The target is a putative head-tail connector from Brevundimonas, possibly a single domain of the protein. Its binding site is a helical surface bordered by loops.

Target sequence: MTVTVAEAKAHLGILDDHQDVFISDLLTAATDACTRYIGTDDQPDPLPPIFDQAVKMTVAALYEGREGATVPEEAQALLNDLRPWVFG

Starting sequence of the 92-residue minibinder: SKRVIKLLKELENKVKEAKDAPEKEAIKKISNLLRKYAKKIKKEEVDLAGAISQLIKLLAQVLEDAKNPDEAVEKIINIISNLISLYEAMMQ

Predicted complex (target, then binder):
């Protein structure tokens, strides 16, 4: 659990508590999506802070109902350095 | 709205029924149900319907890729239940 509900709410500008469970579920899904995007092989432990920023951006995209890639392009830009090297 | 709650309750019941099928069949049925209902919910054009639609669509992909499908299905059911509770609270 790297990104907390409080951090996600701050990123989204949400002040009330009635959406906490919904935001927690979004965080679970967003973290999974970012993890799947970078893969599990050869990853640092712990993951660098840019991973958390990408998760927040992914939560925002989900919350806004944006269509397109699950991990939005701006989050992908942060995560691309973590993806395994694939050039032959 | 009451239509989103109705759709979510229908989805929850259908997922619970489908999970009793053999594993590969259950994954396919549940994934298709999630994608179908995400489209229906998006059409309601009410508060958070777009966000909920995208979440449900992502859950279909998570299930298709899951290492432990039974665990993934249980999490999906719990999330759907949470969404029903969210909308019920919003109507008060």
């Amino acid at each position: 659990m790297t990104v907390t509900v409080a951090e996600a709410k701050a990123h989204l500008g949400i002040l009330d508590d009635h959406q906490d469970v919904f935001i927690s579920d979004l965080l679970t899904a967003a973290t999974d999506a970012c993890t799947r995007y970078i893969g599990t092989d050869d990853q640092p432990d712990p993951l660098p802070p840019i991973f958390d920023q990408a998760v927040k951006m992914t939560v925002a995209a989900l919350y806004e109902g944006r269509e397109g890639a699950t991990v939005p392009e701006e989050a992908q830009a942060l995560l691309n350095d973590l993806r395994p090297w694939v050039f032959g | 709205s009451k239509r989103v709650i109705k759709l979510l309750k229908e989805l929850e019941n259908k997922v619970k029924e489908a999970k009793d099928a053999p594993e590969k069949e259950a994954i396919k049925k549940i994934s298709n149900l999630l994608r179908k209902y995400a489209k229906k919910i998006k059409k309601e054009e009410v508060d958070l319907a777009g966000a909920i639609s995208q979440l449900i669509k992502l859950l279909a992909q998570v299930l298709e890729d899951a290492k432990n499908p039974d665990e993934a299905v249980e999490k999906i059911i719990n999330i759907i239940s949470n969404l029903i509770s969210l909308y019920e609270a919003m109507m008060q």

On the target, F22, L26, A29, A33, L62 and Y63 form a hydrophobic strip, flanked by charged D25, D32 and R36 and by a loop carrying G65, R66, E67 and T70. The binder faces it mainly with helices 3 and 4. Every structure and outcome here is a model's prediction, and none comes from an experiment.

Each design is built on the current lead, initially the starting sequence, and compared with it. From here on, residues are the binder's unless marked as the target's.

## Design 1

Would binding suffer with I52->L/I79->K, where I52 in helix 3 touches target F22 and I79 in helix 4 touches target D25?

Yes, it is predicted to suffer, so the starting sequence stays. L52 still meets target F22 and K79 forms a salt bridge with target D25. Some contacts appear elsewhere, but L58 leaves target A29, A33 and L62. That lost packing may outweigh the gains, though neither mutation can be singled out.

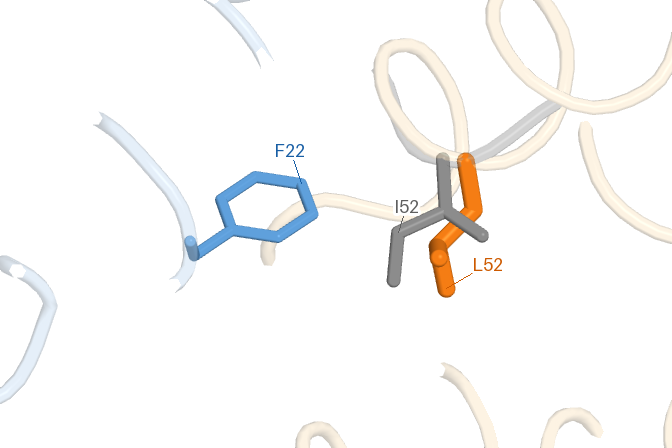
I52->L beside target F22, with the old side chain gray, the new one orange and the target blue. The close-ups each come from a single predicted structure, whose polar contacts are dashed; only those that persist from model to model count as bonds in the text.

## Design 2

Is A51->M, at a helix 3 alanine resting against target F22 and Y63, deleterious to binding?

Yes, it is predicted to be severely deleterious. The variant cannot be placed reliably on the target, so its contacts are unknown. Methionine may be too long for the space alanine occupies.

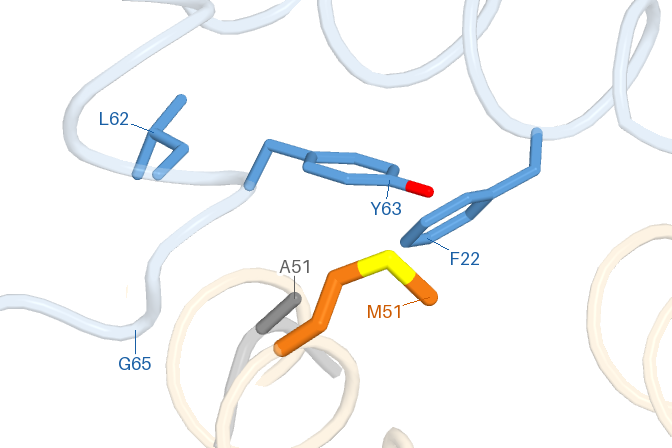
A51->M laid onto the earlier design's pose, near target F22, L62, Y63 and G65.

## Design 3

L58 in helix 3 lies against target A29, A33, L62 and T70. Can I order L58->V without worrying about losing binding?

Yes, predicted binding improves greatly, and this becomes the current lead. V58 keeps only target A29 and T70, while L55 gains target D25. Valine's compact shape may let the helix settle better, though the contacts alone do not explain so large a gain.

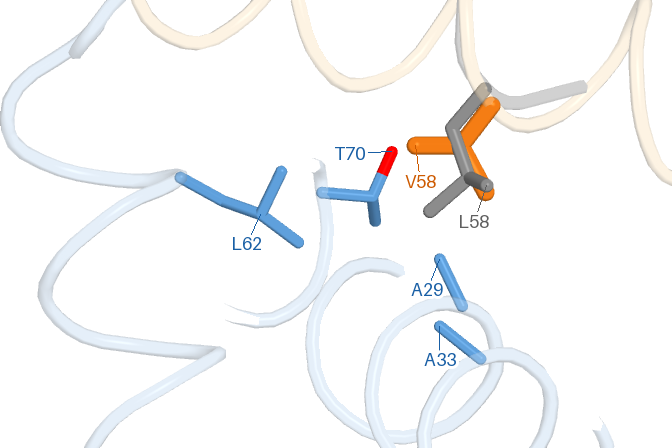
L58->V among target A29, A33, L62 and T70.

## Design 4

Is I52->L alone, at the helix 3 contact with target F22, harmful or helpful to the complex?

Very harmful in the prediction, and no dependable bound arrangement emerges. Leucine has isoleucine's size but branches farther from the backbone, which suggests that shape matters here.

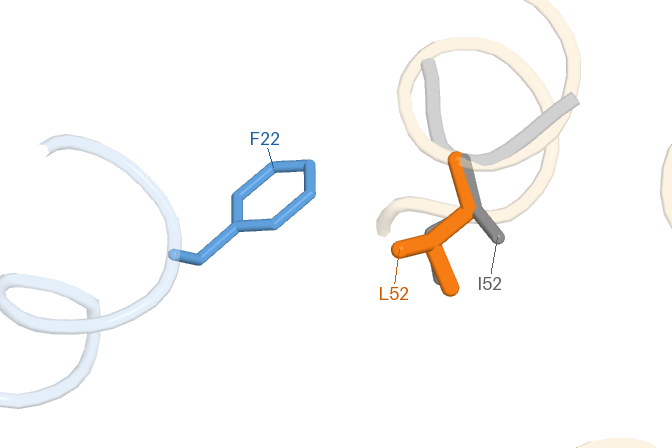
I52->L next to target F22.

## Design 5

With I79->L, where helix 4 leans on target D25, is binding tightened or loosened?

Greatly loosened, by the look of the model. The binder's placement becomes uncertain, leaving no contacts to interpret. The altered branching might disturb how helix 4 packs.

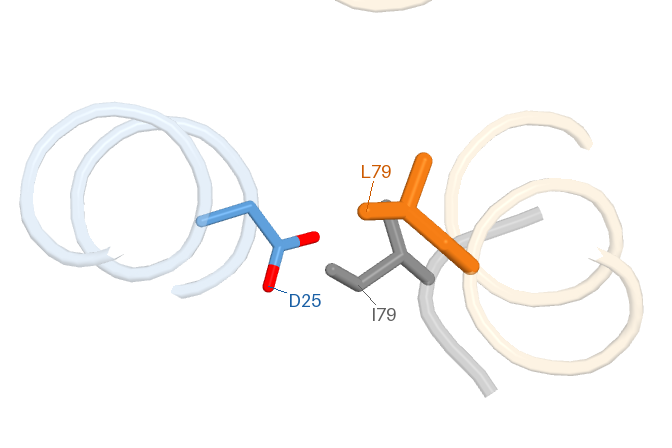
I79->L next to target D25.

## Design 6

If A51->G removed the helix 3 methyl group that touches target F22 and Y63, would binding suffer?

Yes, predicted binding suffers badly. G51 only grazes those rings and their neighbours, and N82 loses its hydrogen bond to target D25. Glycine probably leaves a gap and may also make the helix less stable.

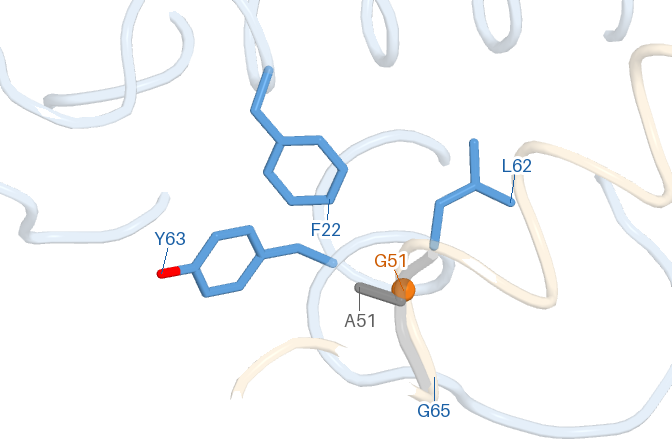
A51->G with target F22, L62, Y63 and G65.

## Design 7

Q61 in helix 3 makes a hydrogen bond to target T70. Is Q61->W deleterious to binding?

No, it is predicted to be advantageous, and W61 joins V58 in the current lead. Tryptophan lies against target A33, R36 and T70, with a backbone hydrogen bond to that arginine. V62 gains target A33 and K67 hydrogen-bonds to target T40, while L48 and L55 give up some packing. The broad ring plausibly anchors this end of the helix.

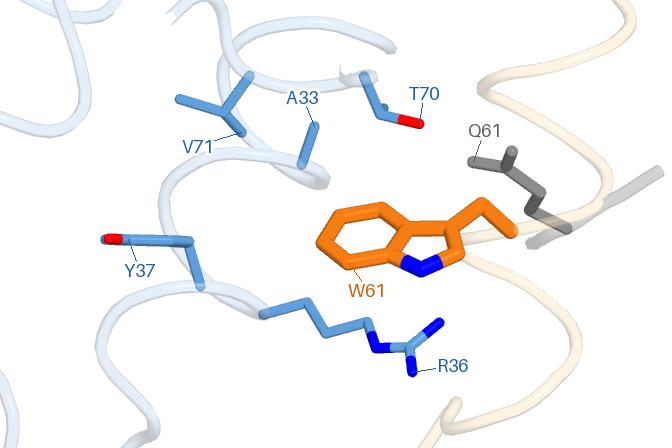
Q61->W among target A33, R36, Y37, T70 and V71.

## Design 8

Can I order A72->E, at a helix 4 position with no lasting target contact, without losing binding?

Yes, binding is expected to hold steady, though the mutation is not carried forward. E72 brings a negative charge near target D32, but may be exposed enough for water to soften the repulsion.

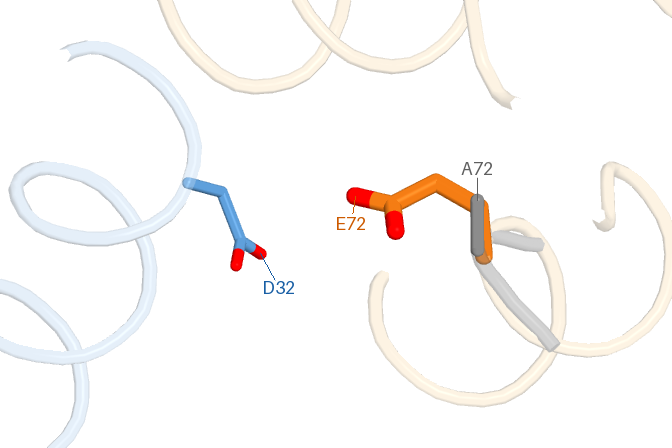
A72->E near target D32.

## Design 9

L86 in helix 4 rests on target F22. Is L86->D harmful or helpful to the complex?

Neither; it is modelled as roughly neutral, and the current lead keeps leucine. D86 still touches target F22, with its charge close to target D25. This tolerance suggests that the position contributes little hydrophobic burial.

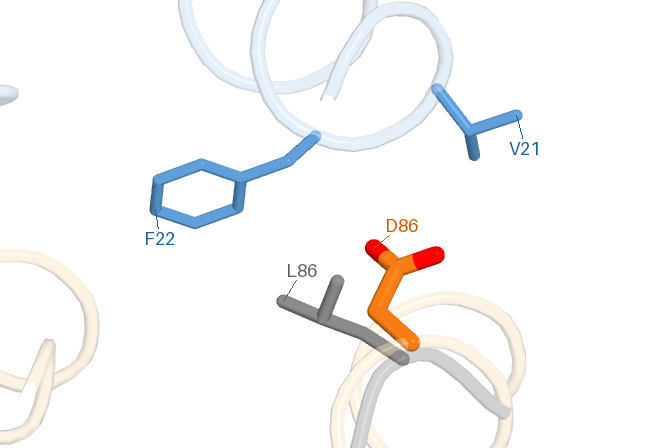
L86->D beside target V21 and F22.

## Design 10

V58 touches target A29 and T70, while A72 has no regular partner. With V58->I/A72->E, is binding tightened or loosened?

Loosened, according to the prediction. I58 adds target A33 and L62, restoring the contacts leucine had, and E72 again approaches target D32. Since A72->E alone is neutral, suspicion falls on isoleucine, whose shape may fit poorly despite touching more.

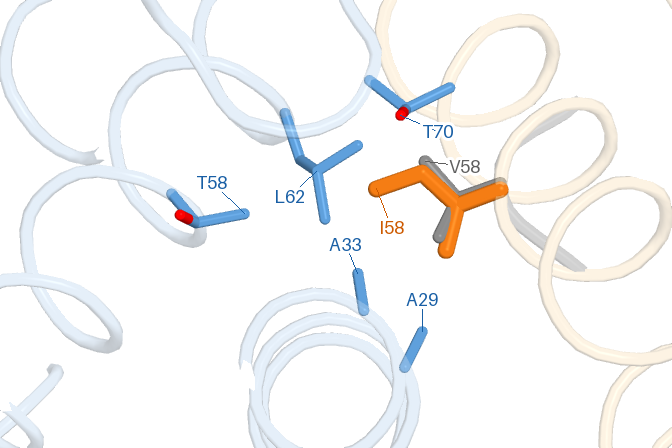
V58->I among target A29, A33, T58, L62 and T70.

## Design 11

W61 covers target A33, R36 and T70, while N82 in helix 4 touches target V21 and hydrogen-bonds to target D25. Would binding suffer with W61->T/N82->K?

Yes, the predicted loss is large. T61 scarcely reaches target R36, K82 keeps target V21 but lacks the hydrogen bond, and V62 leaves target D32 and A33. Both the missing ring and the missing bond could contribute.

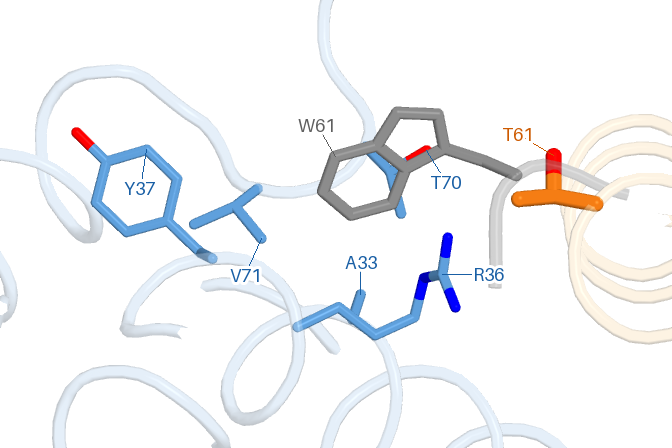
W61->T with target A33, R36, Y37, T70 and V71.

## Design 12

Is G50->Q, at a helix 3 glycine that just brushes target G65, deleterious to binding?

No, it is predicted to be neutral, and the current lead is unchanged. Q50 makes fuller contact with target G65, but this is probably too peripheral to matter.

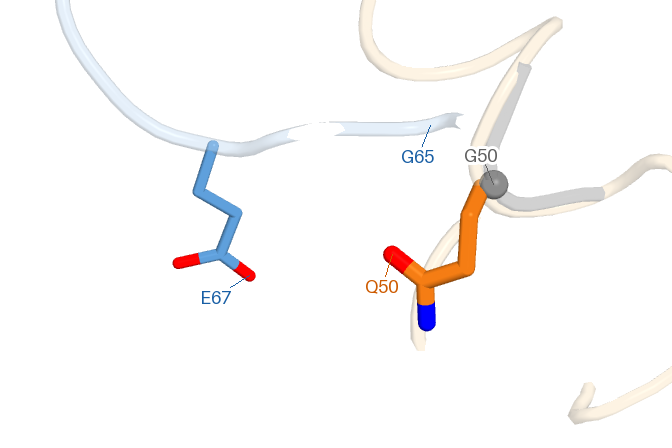
G50->Q near target G65 and E67.

## Design 13

Q54 in helix 3 meets target G65 and R66, hydrogen-bonding to the latter's backbone. Can I order Q54->F without losing binding?

No, binding is expected to drop. F54 spreads across target A61, L62, G65, R66 and T70, but its ring cannot make that hydrogen bond. The loop's backbone seems to prefer a polar partner.

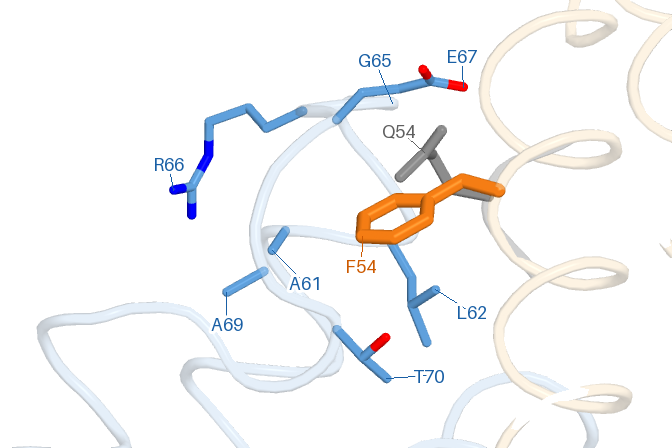
Q54->F with target A61, L62, G65, R66, E67, A69 and T70.

## Design 14

Is I79->K alone, replacing the isoleucine that lies against target D25, harmful or helpful to the complex?

Harmful, in the model. K79 keeps that contact and adds a salt bridge. L48 and L55 recover some packing, but Q54 loses packing against target R66, V58 leaves target T70, and W61 loses its backbone hydrogen bond. The charge pair may draw the binder into a poorer overall fit.

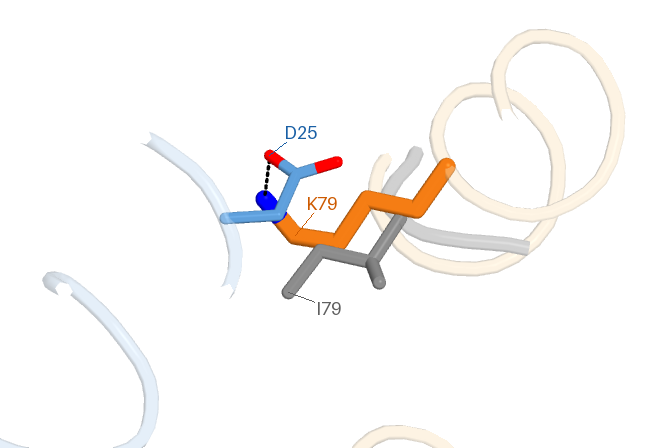
I79->K beside target D25.

## Design 15

With A51->R, at the alanine tucked against target F22 and Y63, is binding tightened or loosened?

Loosened, as computed. R51 touches target Y63 and G65 and hydrogen-bonds to the tyrosine's backbone, but positions 48, 51 and 52 all part from target F22. Together with the methionine and glycine results, this suggests a space sized for a methyl group.

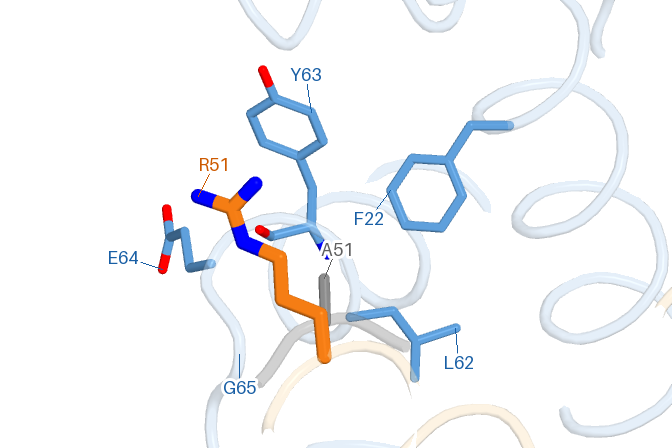
A51->R with target F22, L62, Y63, E64 and G65.

## Design 16

Loop residue L48 touches target F22, and G50 skims target G65. If L48->I/G50->L were made, would binding suffer?

Yes, it is predicted to weaken. I48 and L50 keep much the same contacts, and W61 gains target V71. The contacts do not explain the decline, and either mutation could be responsible.

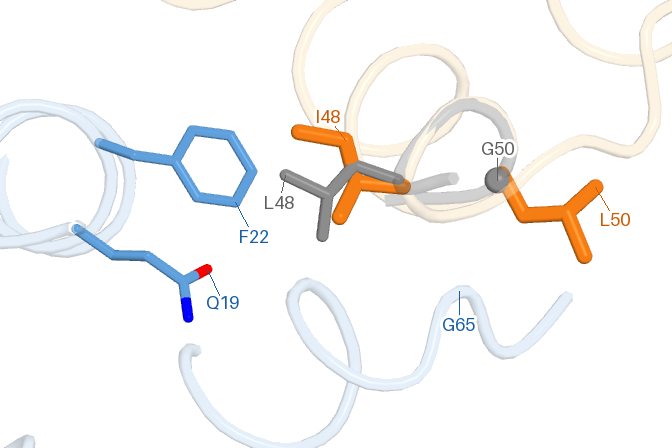
L48->I/G50->L near target Q19, F22 and G65.

## Design 17

Is L59->M, at a helix 3 leucine in faint contact with target A29, deleterious to binding?

No, its predicted effect is neutral, and leucine stays. M59 has no persistent target contact, so this position probably matters little to the interface.

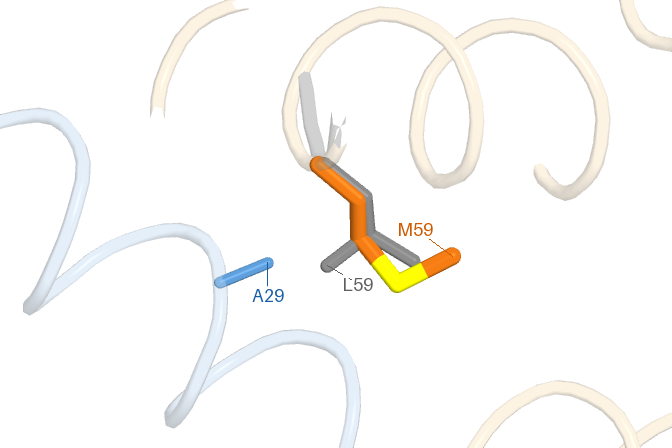
L59->M near target A29.

## Design 18

I52 rests on target F22, and V58 on target A29 and T70. Can I order I52->V/V58->M without worrying about binding?

Yes, binding is expected to improve, and both mutations enter the current lead. V52 keeps target F22, while M58 reaches target A29, A33, T58, L62 and T70. L48 regains target Y63 and W61 adds target V71. Flexible methionine may fit where branched leucine and isoleucine sit awkwardly, and V52 preserves branching next to the backbone, but neither mutation is tested alone.

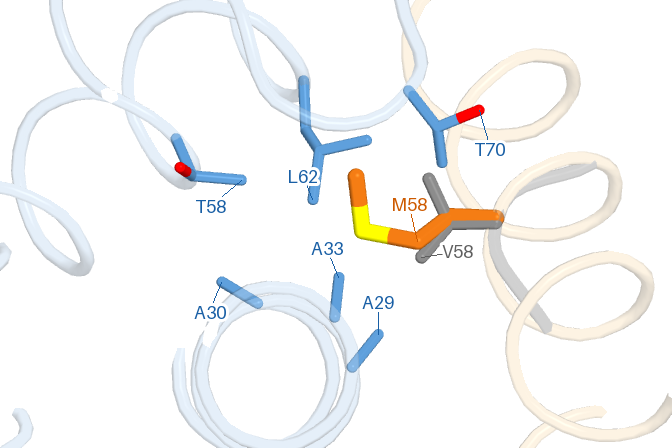
V58->M among target A29, A30, A33, T58, L62 and T70.

## The overall best

Design 18 ranks highest. It carries I52->V/L58->M/Q61->W relative to the start, is predicted to bind far better, and has a confidently modelled interface.

Final sequence: SKRVIKLLKELENKVKEAKDAPEKEAIKKISNLLRKYAKKIKKEEVDLAGAVSQLIKMLAWVLEDAKNPDEAVEKIINIISNLISLYEAMMQ

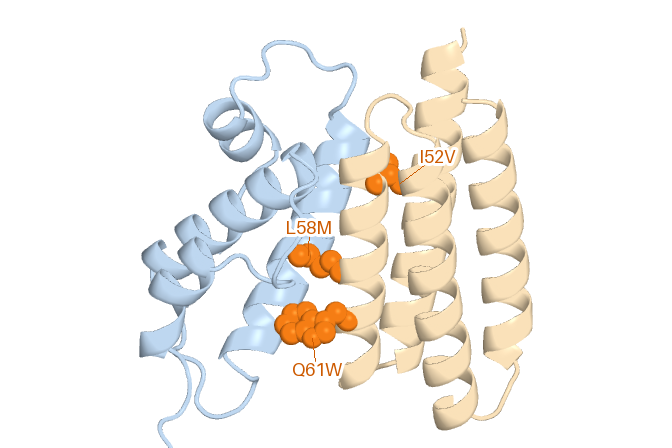
The final complex, with the target pale blue, the binder pale orange and the side chains changed by I52->V/L58->M/Q61->W as orange spheres.

## What does this target want from a binder?

The predictions favor a helix 3 closely fitted to the hydrophobic strip. Around target F22 and Y63, that means alanine at 51 and isoleucine or valine at 52. At 58, valine does well, and methionine paired with V52 does better. Tryptophan suits 61, across target A33, R36 and T70, while glutamine suits 54, beside the target's loop.

Along the flank, the best model keeps I79 and N82 against target D25. It also has salt bridges from K42, D65 and K75 to target E67, R36 and D32 respectively, though their value is untested. Positions 50, 59, 72 and 86 each tolerate the single mutation tried there.

The predictions argue against glycine or long side chains at 51, leucine at 52, 58 or 79, phenylalanine at 54, lysine at 79 and probably isoleucine at 58. They favor side chains that preserve the surrounding fit over those that simply add a contact or a salt bridge.